A nanobody against the UPF0292 protein TK1411

The site on TK1411, a UPF0292 protein from Thermococci, poses a problem of mixed chemistry. Its mostly helical surface sets aromatic and aliphatic side chains beside a cluster of acids and bases, so a binder has to cover the greasy part while accommodating charges of both signs. Our binder is a 122-residue nanobody.

Target sequence: MYPENYKRFLELIDKLREFEGALIVEGLRDEVALRNLGVRAEIIRLSRLPLSEVALIASSHKEVMILTDFDKKGEELAKKLLNYLAGYPCSVDIETWKELRKLVRKDIKGVEDLYGLYLRVVSVSDPLLEGIQ

Starting nanobody: QVQLVESGGGLVQAGGSLRLSCAASGRTSSIFIMGWFRQAPGKERDIVAAITIGSGSTYYADSVKGRFTISRDNAKNTVYLQMNSLKPEDTAVYYCNAPYRRQGTRRAAFSWGQGTQVTVSS

Predicted complex (target, then binder):
Amino acid sequence: MYPENYKRFLELIDKLREFEGALIVEGLRDEVALRNLGVRAEIIRLSRLPLSEVALIASSHKEVMILTDFDKKGEELAKKLLNYLAGYPCSVDIETWKELRKLVRKDIKGVEDLYGLYLRVVSVSDPLLEGIQ
Amino acid sequence: QVQLVESGGGLVQAGGSLRLSCAASGRTSSIFIMGWFRQAPGKERDIVAAITIGSGSTYYADSVKGRFTISRDNAKNTVYLQMNSLKPEDTAVYYCNAPYRRQGTRRAAFSWGQGTQVTVSS
Repeated sequence: MYPENYKRFLELIDKLREFEGALIVEGLRDEVALRNLGVRAEIIRLSRLPLSEVALIASSHKEVMILTDFDKKGEELAKKLLNYLAGYPCSVDIETWKELRKLVRKDIKGVEDLYGLYLRVVSVSDPLLEGIQ
Repeated sequence: QVQLVESGGGLVQAGGSLRLSCAASGRTSSIFIMGWFRQAPGKERDIVAAITIGSGSTYYADSVKGRFTISRDNAKNTVYLQMNSLKPEDTAVYYCNAPYRRQGTRRAAFSWGQGTQVTVSS
């Protein structure tokens, strides 16, 4: 990740921490990474249930965020989930996933790696990068 | 604001042990993560270990796994780094860092301590 993107990456991680709806991830390692980042939202794992059941459960929340992996398979899952969720009145955030993928796909493949990447960005950051936030 | 003070550095022979402490003060209830970082001469600062507040989940850099242990004492708002089987390559200034929620905003800020020198002689 280029240094000019560190600030935006940190802003997106802050957004994850403040999110309070249902957050859909692929598996347990993704959930662990997000909890380590301080994410408090309800996390629903795709690896446990069919996509249609995941969408139904998530739709009980007013807001739903999709965070699949940043590869082609993750993109296909995100598109399928968006289609299922379109039938429900919940608000769906796919834009956070799109922005994260753009920033991080050269460095990591999935959500499970976000925590390690975050710590590396912090290691080279100074207080002035955070002051605009 | 959050303030951090590191202590416990010093000179130790290879194979020895040290315990570093990081005491947090100020708005400590707003801290999400506390971490140890190190900077060797002429190198960039790098992650060593981190602990997530609440869950207690830990992270270790590959170079220290099995040798270093991070722990916390929530009653004292203090994080420890137990460093065993020290190598000359562990020589660095060790810094504590704590991401925290800034008052009046959803955006996090960072607090760094002053650093504590660890020197491992062969």

Every structure and binding outcome here is computed, and nothing has been measured. Numbering runs sequentially along each chain, without an antibody scheme.

In the starting model, the nanobody's framework residues F37, I47 and W112, with A50 and Y59 of CDR2, cover the target helix bearing Y115, L119, V122 and S123. CDR1 touches target R17 and Y118, while CDR3 reaches target D14, E18 and the C-terminal tail. Each variant is compared with the best design so far, the parent sequence.

Variant 1. Here's what F32L does to this binder: it raises predicted affinity by a large margin. The CDR1 phenylalanine packs against target R17, and leucine keeps that contact, while binder T52 loses its hydrogen bond to the backbone of target N36. These contacts don't explain the gain, though a smaller, more flexible hydrophobe may settle more easily against the arginine. F32L enters the parent sequence.

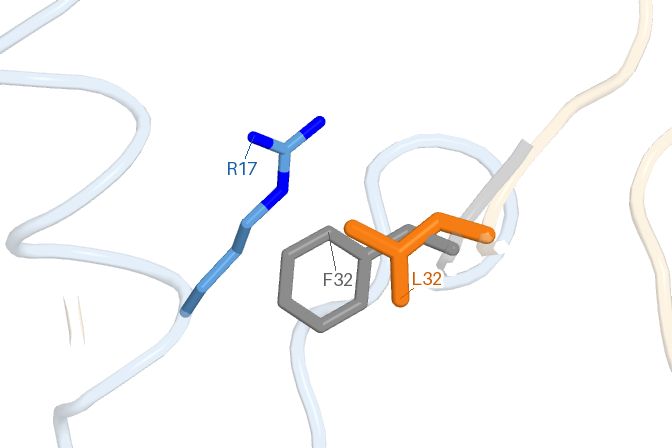
F32L beside target R17, with the old side chain in gray, the new one in orange and target residues in blue. Only one of the repeated predictions is pictured each time, with dashes for its possible hydrogen bonds; only those that persist from model to model count as bonds in the text.

Variant 2. Put simply, R101F is predicted to make this binder stick much less tightly. In the parent, this CDR3 arginine hydrogen-bonds to the backbone of target G38, though it sits near the like charge of target R40. With phenylalanine, the model finds no reliable binding arrangement. The ring removes the repulsion but offers no polar interaction, which probably suits this charged corner poorly. We keep the parent.

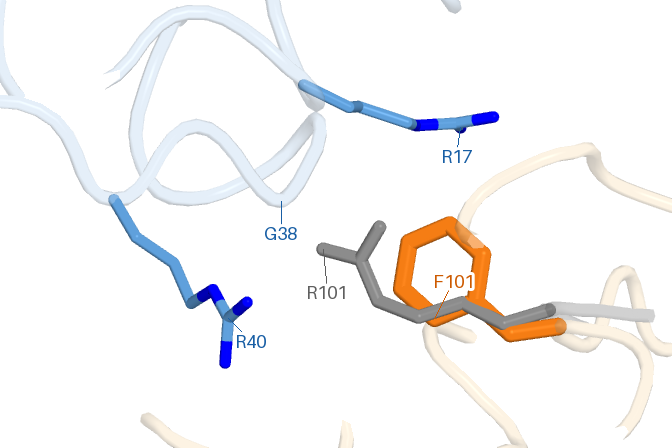
R101F with target R17, G38 and R40.

Variant 3. Consider S57T/Y59I. Relative to the parent sequence, predicted affinity is sharply lowered. In CDR2, S57 hydrogen-bonds to target N36, and Y59 lies across target Y115, G116 and L119. The variant cannot be placed with confidence. Glycine leaves a flat patch on a helix that a ring may cover better than branched isoleucine, but we can't separate the two replacements. Neither is retained.

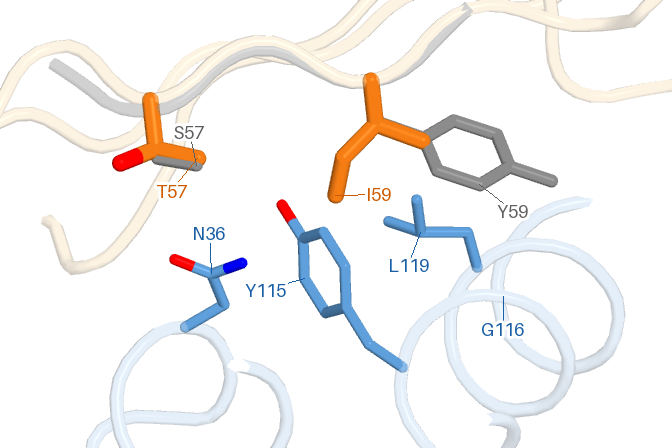
S57T/Y59I laid onto the parent's pose, with target N36, Y115, G116 and L119.

Variant 4. Here's what T52Y does: it greatly lowers computed affinity. In the parent, this CDR2 threonine packs against target N36 and hydrogen-bonds to both N36 and Y115. Tyrosine leaves no convincing complex. It still has a hydroxyl, but at the end of a bulky ring, so I suspect it overshoots those partners and crowds the site. Threonine stays.

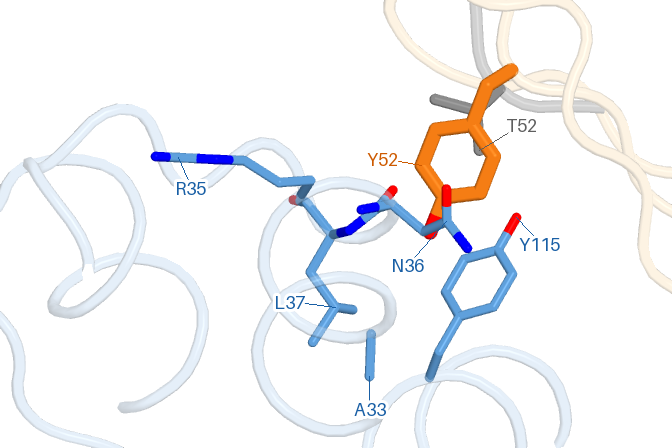
T52Y laid onto the parent's pose, with target A33, R35, N36, L37 and Y115.

Variant 5. Put simply, Y59Q/F110Y is expected to loosen binding a great deal. It removes the CDR2 ring from target Y115, G116 and L119, and adds a hydroxyl to the CDR3 ring that in the parent rests on target S125, P127 and E130. No dependable pose emerges. As in variant 3, losing Y59 is a plausible cause, but its partner replacement could be responsible. The parent stands.

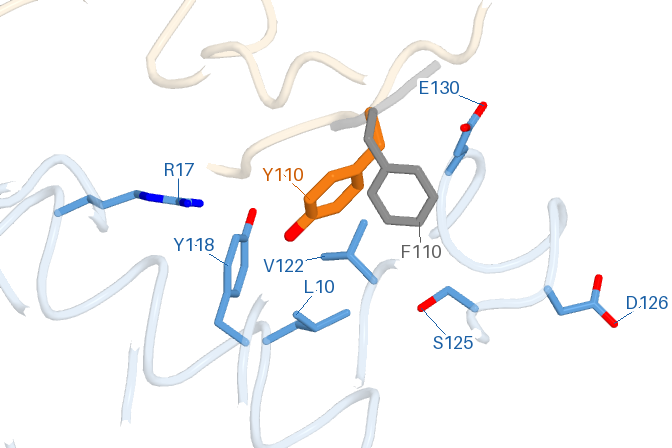
F110Y with target L10, R17, Y118, V122, S125, D126 and E130.

Variant 6. Consider T52Y/P99Y. The modelled affinity falls far below the parent's. Besides disturbing T52's hydrogen bonds, this puts a large ring where the CDR3 proline packs against target Y118, and the model cannot settle on a complex. T52Y does comparable damage alone, so we learn only that P99Y doesn't rescue it. Both are dropped.

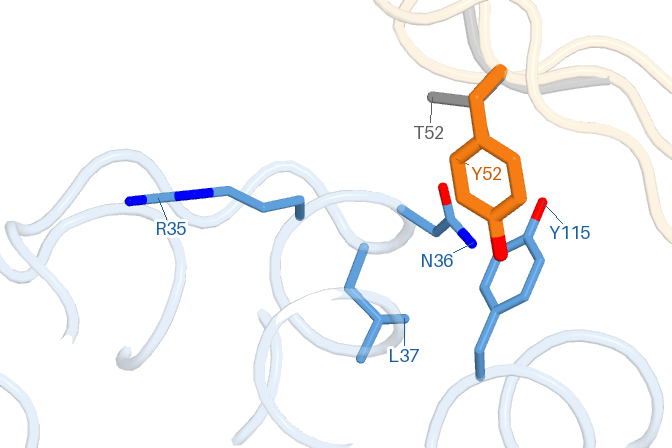
T52Y laid onto the parent's pose, with target R35, N36, L37 and Y115.

Variant 7. Here's what R101H/A108F does to the binder: it cuts predicted affinity steeply. In the parent, R101 bonds to the backbone of target G38, and A108, also in CDR3, bonds through its own backbone to target D14. The variant's placement is uncertain. Histidine may be too short to replace arginine, or phenylalanine may push the loop away from D14. The pair is discarded.

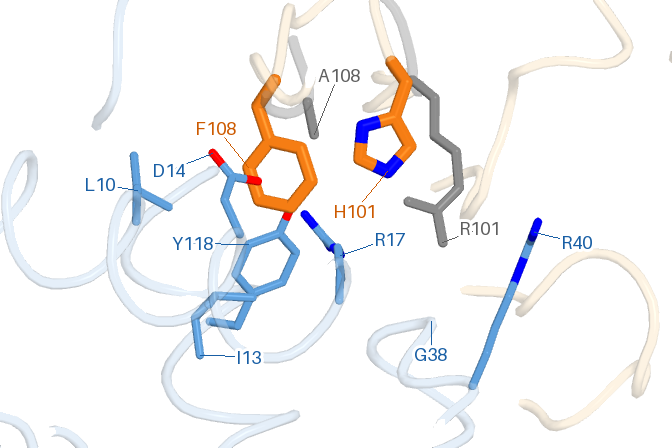
R101H/A108F laid onto the parent's pose, with target L10, I13, D14, R17, G38, R40 and Y118.

Variant 8. Put simply, R101P makes the binder hold on much more weakly in the prediction. Proline gives up the bond to target G38 and makes no lasting contact of its own. The losses spread: binder L32 leaves target R17, and binder I33 and P99 leave target Y118. Proline's restricted backbone may reshape CDR3 and disturb neighboring CDR1. The parent is unchanged.

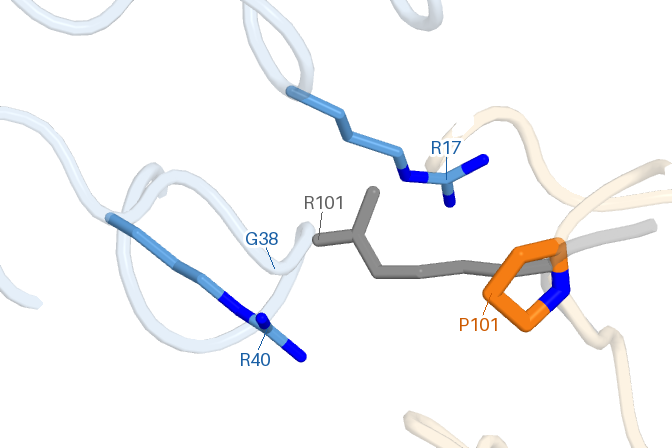
R101P with target R17, G38 and R40.

Variant 9. Consider F110H. Relative to the parent sequence, predicted affinity is essentially neither raised nor lowered. Phenylalanine rests on target S125, P127 and E130, whereas histidine packs against V122 and E130 and hydrogen-bonds to Y118. Meanwhile, binder S57 loses its bond to target N36, so gains and losses may cancel. The parent keeps F110.

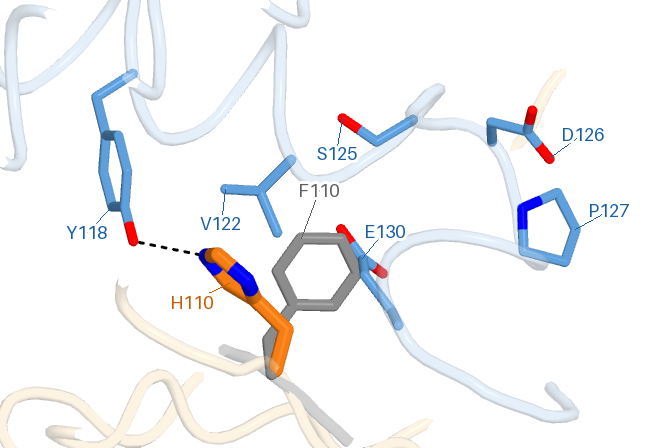
F110H with target Y118, V122, S125, D126, P127 and E130.

Variant 10. Here's what R101E does: it plainly raises predicted affinity. The bond to target G38 goes, but the repulsion from target R40 becomes a salt bridge. Along CDR3, R106 now packs on target R17, and R107 packs and pairs with target D14, although P99 loses its packing on target Y118. Phenylalanine and proline also remove the positive charge yet fare badly, so the benefit probably comes from supplying the opposite one. R101E joins F32L in the parent.

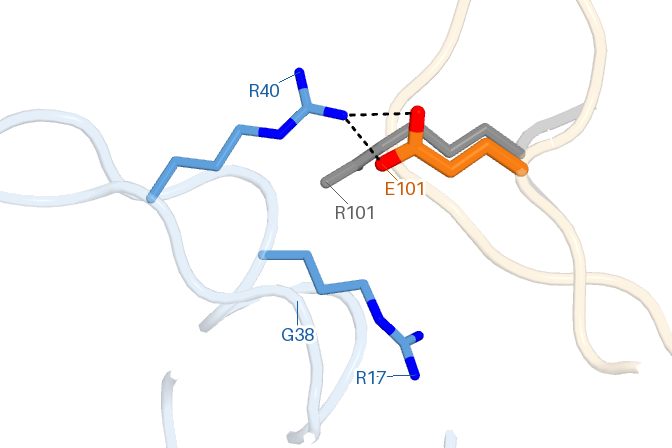
R101E with target R17, G38 and R40.

Variant 11. Put simply, R106H is predicted to weaken the binder's grip severely. This CDR3 arginine lies against target R17, E18 and R40, and with histidine there is no trustworthy pose. R106 also carries a like charge near R40, but its long side chain presumably provides packing that outweighs the repulsion and that histidine can't match. Arginine stays.

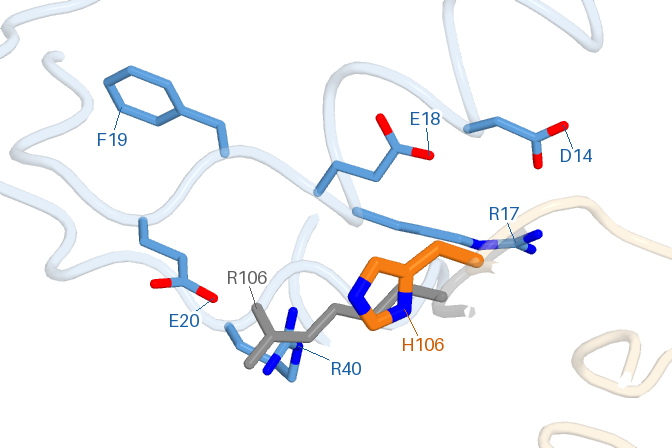
R106H with target D14, R17, E18, F19, E20 and R40.

Variant 12. Consider F110M. Against the parent sequence, computed affinity drops a long way. In this parent, F110 packs against target L10 and V122. Methionine is hydrophobic too, yet it yields no well-defined complex. Since histidine is tolerated here, a flat, rigid ring may matter more than greasiness. The replacement is set aside.

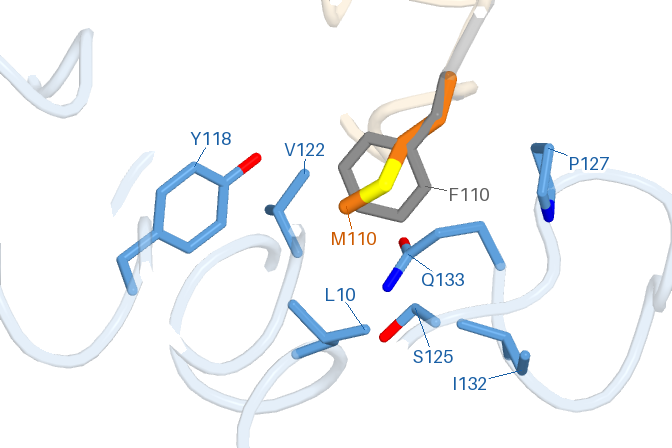
F110M laid onto the parent's pose, with target L10, Y118, V122, S125, P127, I132 and Q133.

Variant 13. Here's what Q103G/R107S does: it lowers expected affinity substantially. In CDR3, Q103 has no persistent target contact, while R107 packs against target D14 and E18 and forms salt bridges with both. The variant has no credible docked position. Serine lacks the reach and charge for those acids, the likelier explanation, but glycine could also loosen the loop. Neither replacement goes forward.

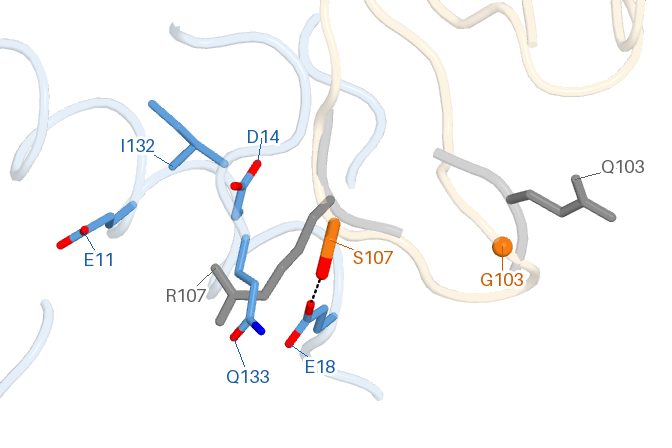
Q103G/R107S with target E11, D14, E18, I132 and Q133.

Variant 14. Put simply, P99A/F110H makes the binder stick more tightly in the model, by a clear margin. Alanine only grazes target Y118, as proline does. Histidine gives up target L10, keeps V122, and both packs against and hydrogen-bonds to Y118, while binder L32 and I33 lose their packing on target R17 and Y118. F110H alone was neutral before R101E arrived, so the gain could reflect that new background, a backbone freed from proline, or both. The two replacements enter the parent together.

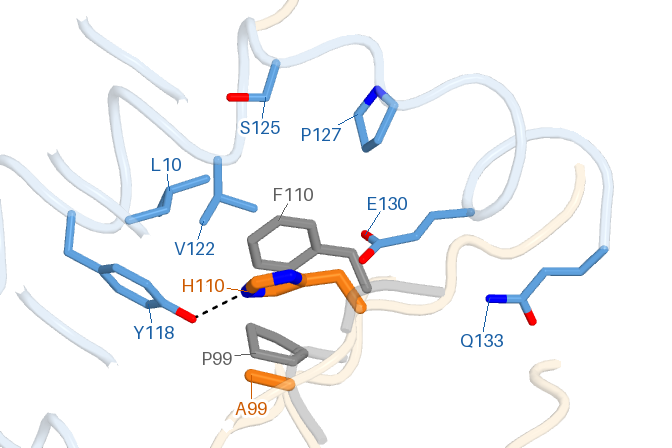
P99A/F110H with target L10, Y118, V122, S125, P127, E130 and Q133.

Variant 15. Consider L32P. Relative to the parent sequence, predicted affinity is heavily reduced. Leucine by now only brushes target R17, and proline does the same. Binder E101 even gains a salt bridge to R17, and binder R106 a backbone hydrogen bond to it. The contacts don't account for the loss; proline may strain CDR1. Leucine stays.

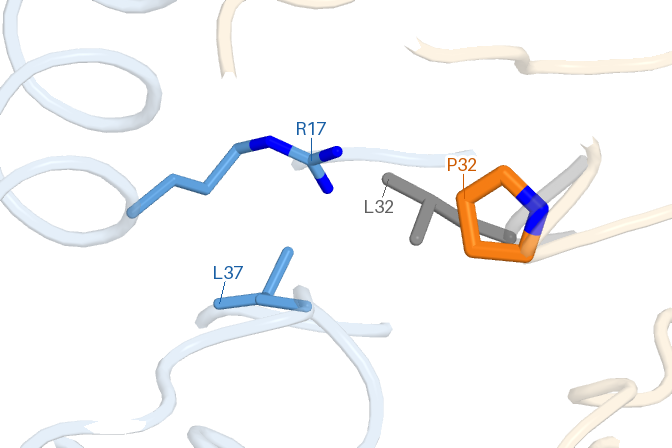
L32P with target R17 and L37.

The best design overall is variant 14, carrying F32L/P99A/R101E/F110H. It is predicted to bind far better than the starting nanobody, with a confidently modelled interface.

Final sequence: QVQLVESGGGLVQAGGSLRLSCAASGRTSSILIMGWFRQAPGKERDIVAAITIGSGSTYYADSVKGRFTISRDNAKNTVYLQMNSLKPEDTAVYYCNAAYERQGTRRAAHSWGQGTQVTVSS

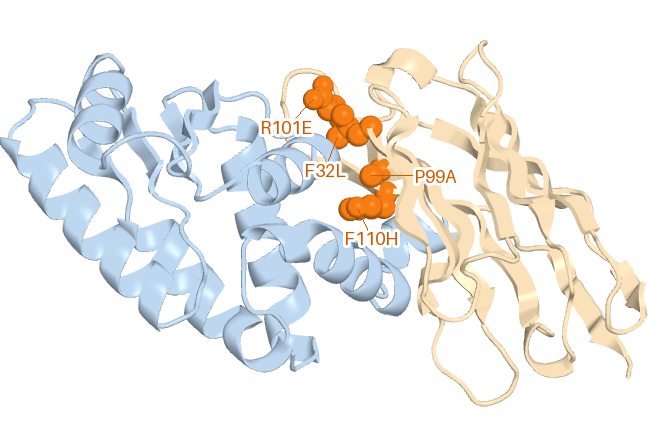
The final complex, with the target in pale blue, the binder in pale orange and side chains that differ from the start as orange spheres.

For this target, the predictions favor a largely hydrophobic cover over the helix from Y115 to S123. Binder F37, I47, A50 and W112 provide it, with R45 hydrogen-bonding to target S123, though none of these was varied. Y59's ring extends that cover and looks worth keeping, although it was only replaced in pairs. Position 52 does better with small, polar threonine beside target N36 than with tyrosine. Position 110 appears to need a ring against target V122, and histidine, carried forward with A99, can also bond to target Y118.

At the charged edge, the predictions favor glutamate at binder 101 facing target R40, a long arginine at 106 and, less certainly, arginine at 107 beside target D14 and E18, with A108's backbone bonded to D14. Leucine is preferred at 32, despite its faint contact. They argue against proline at 32 or 101, phenylalanine at 101, histidine at 106 and methionine at 110.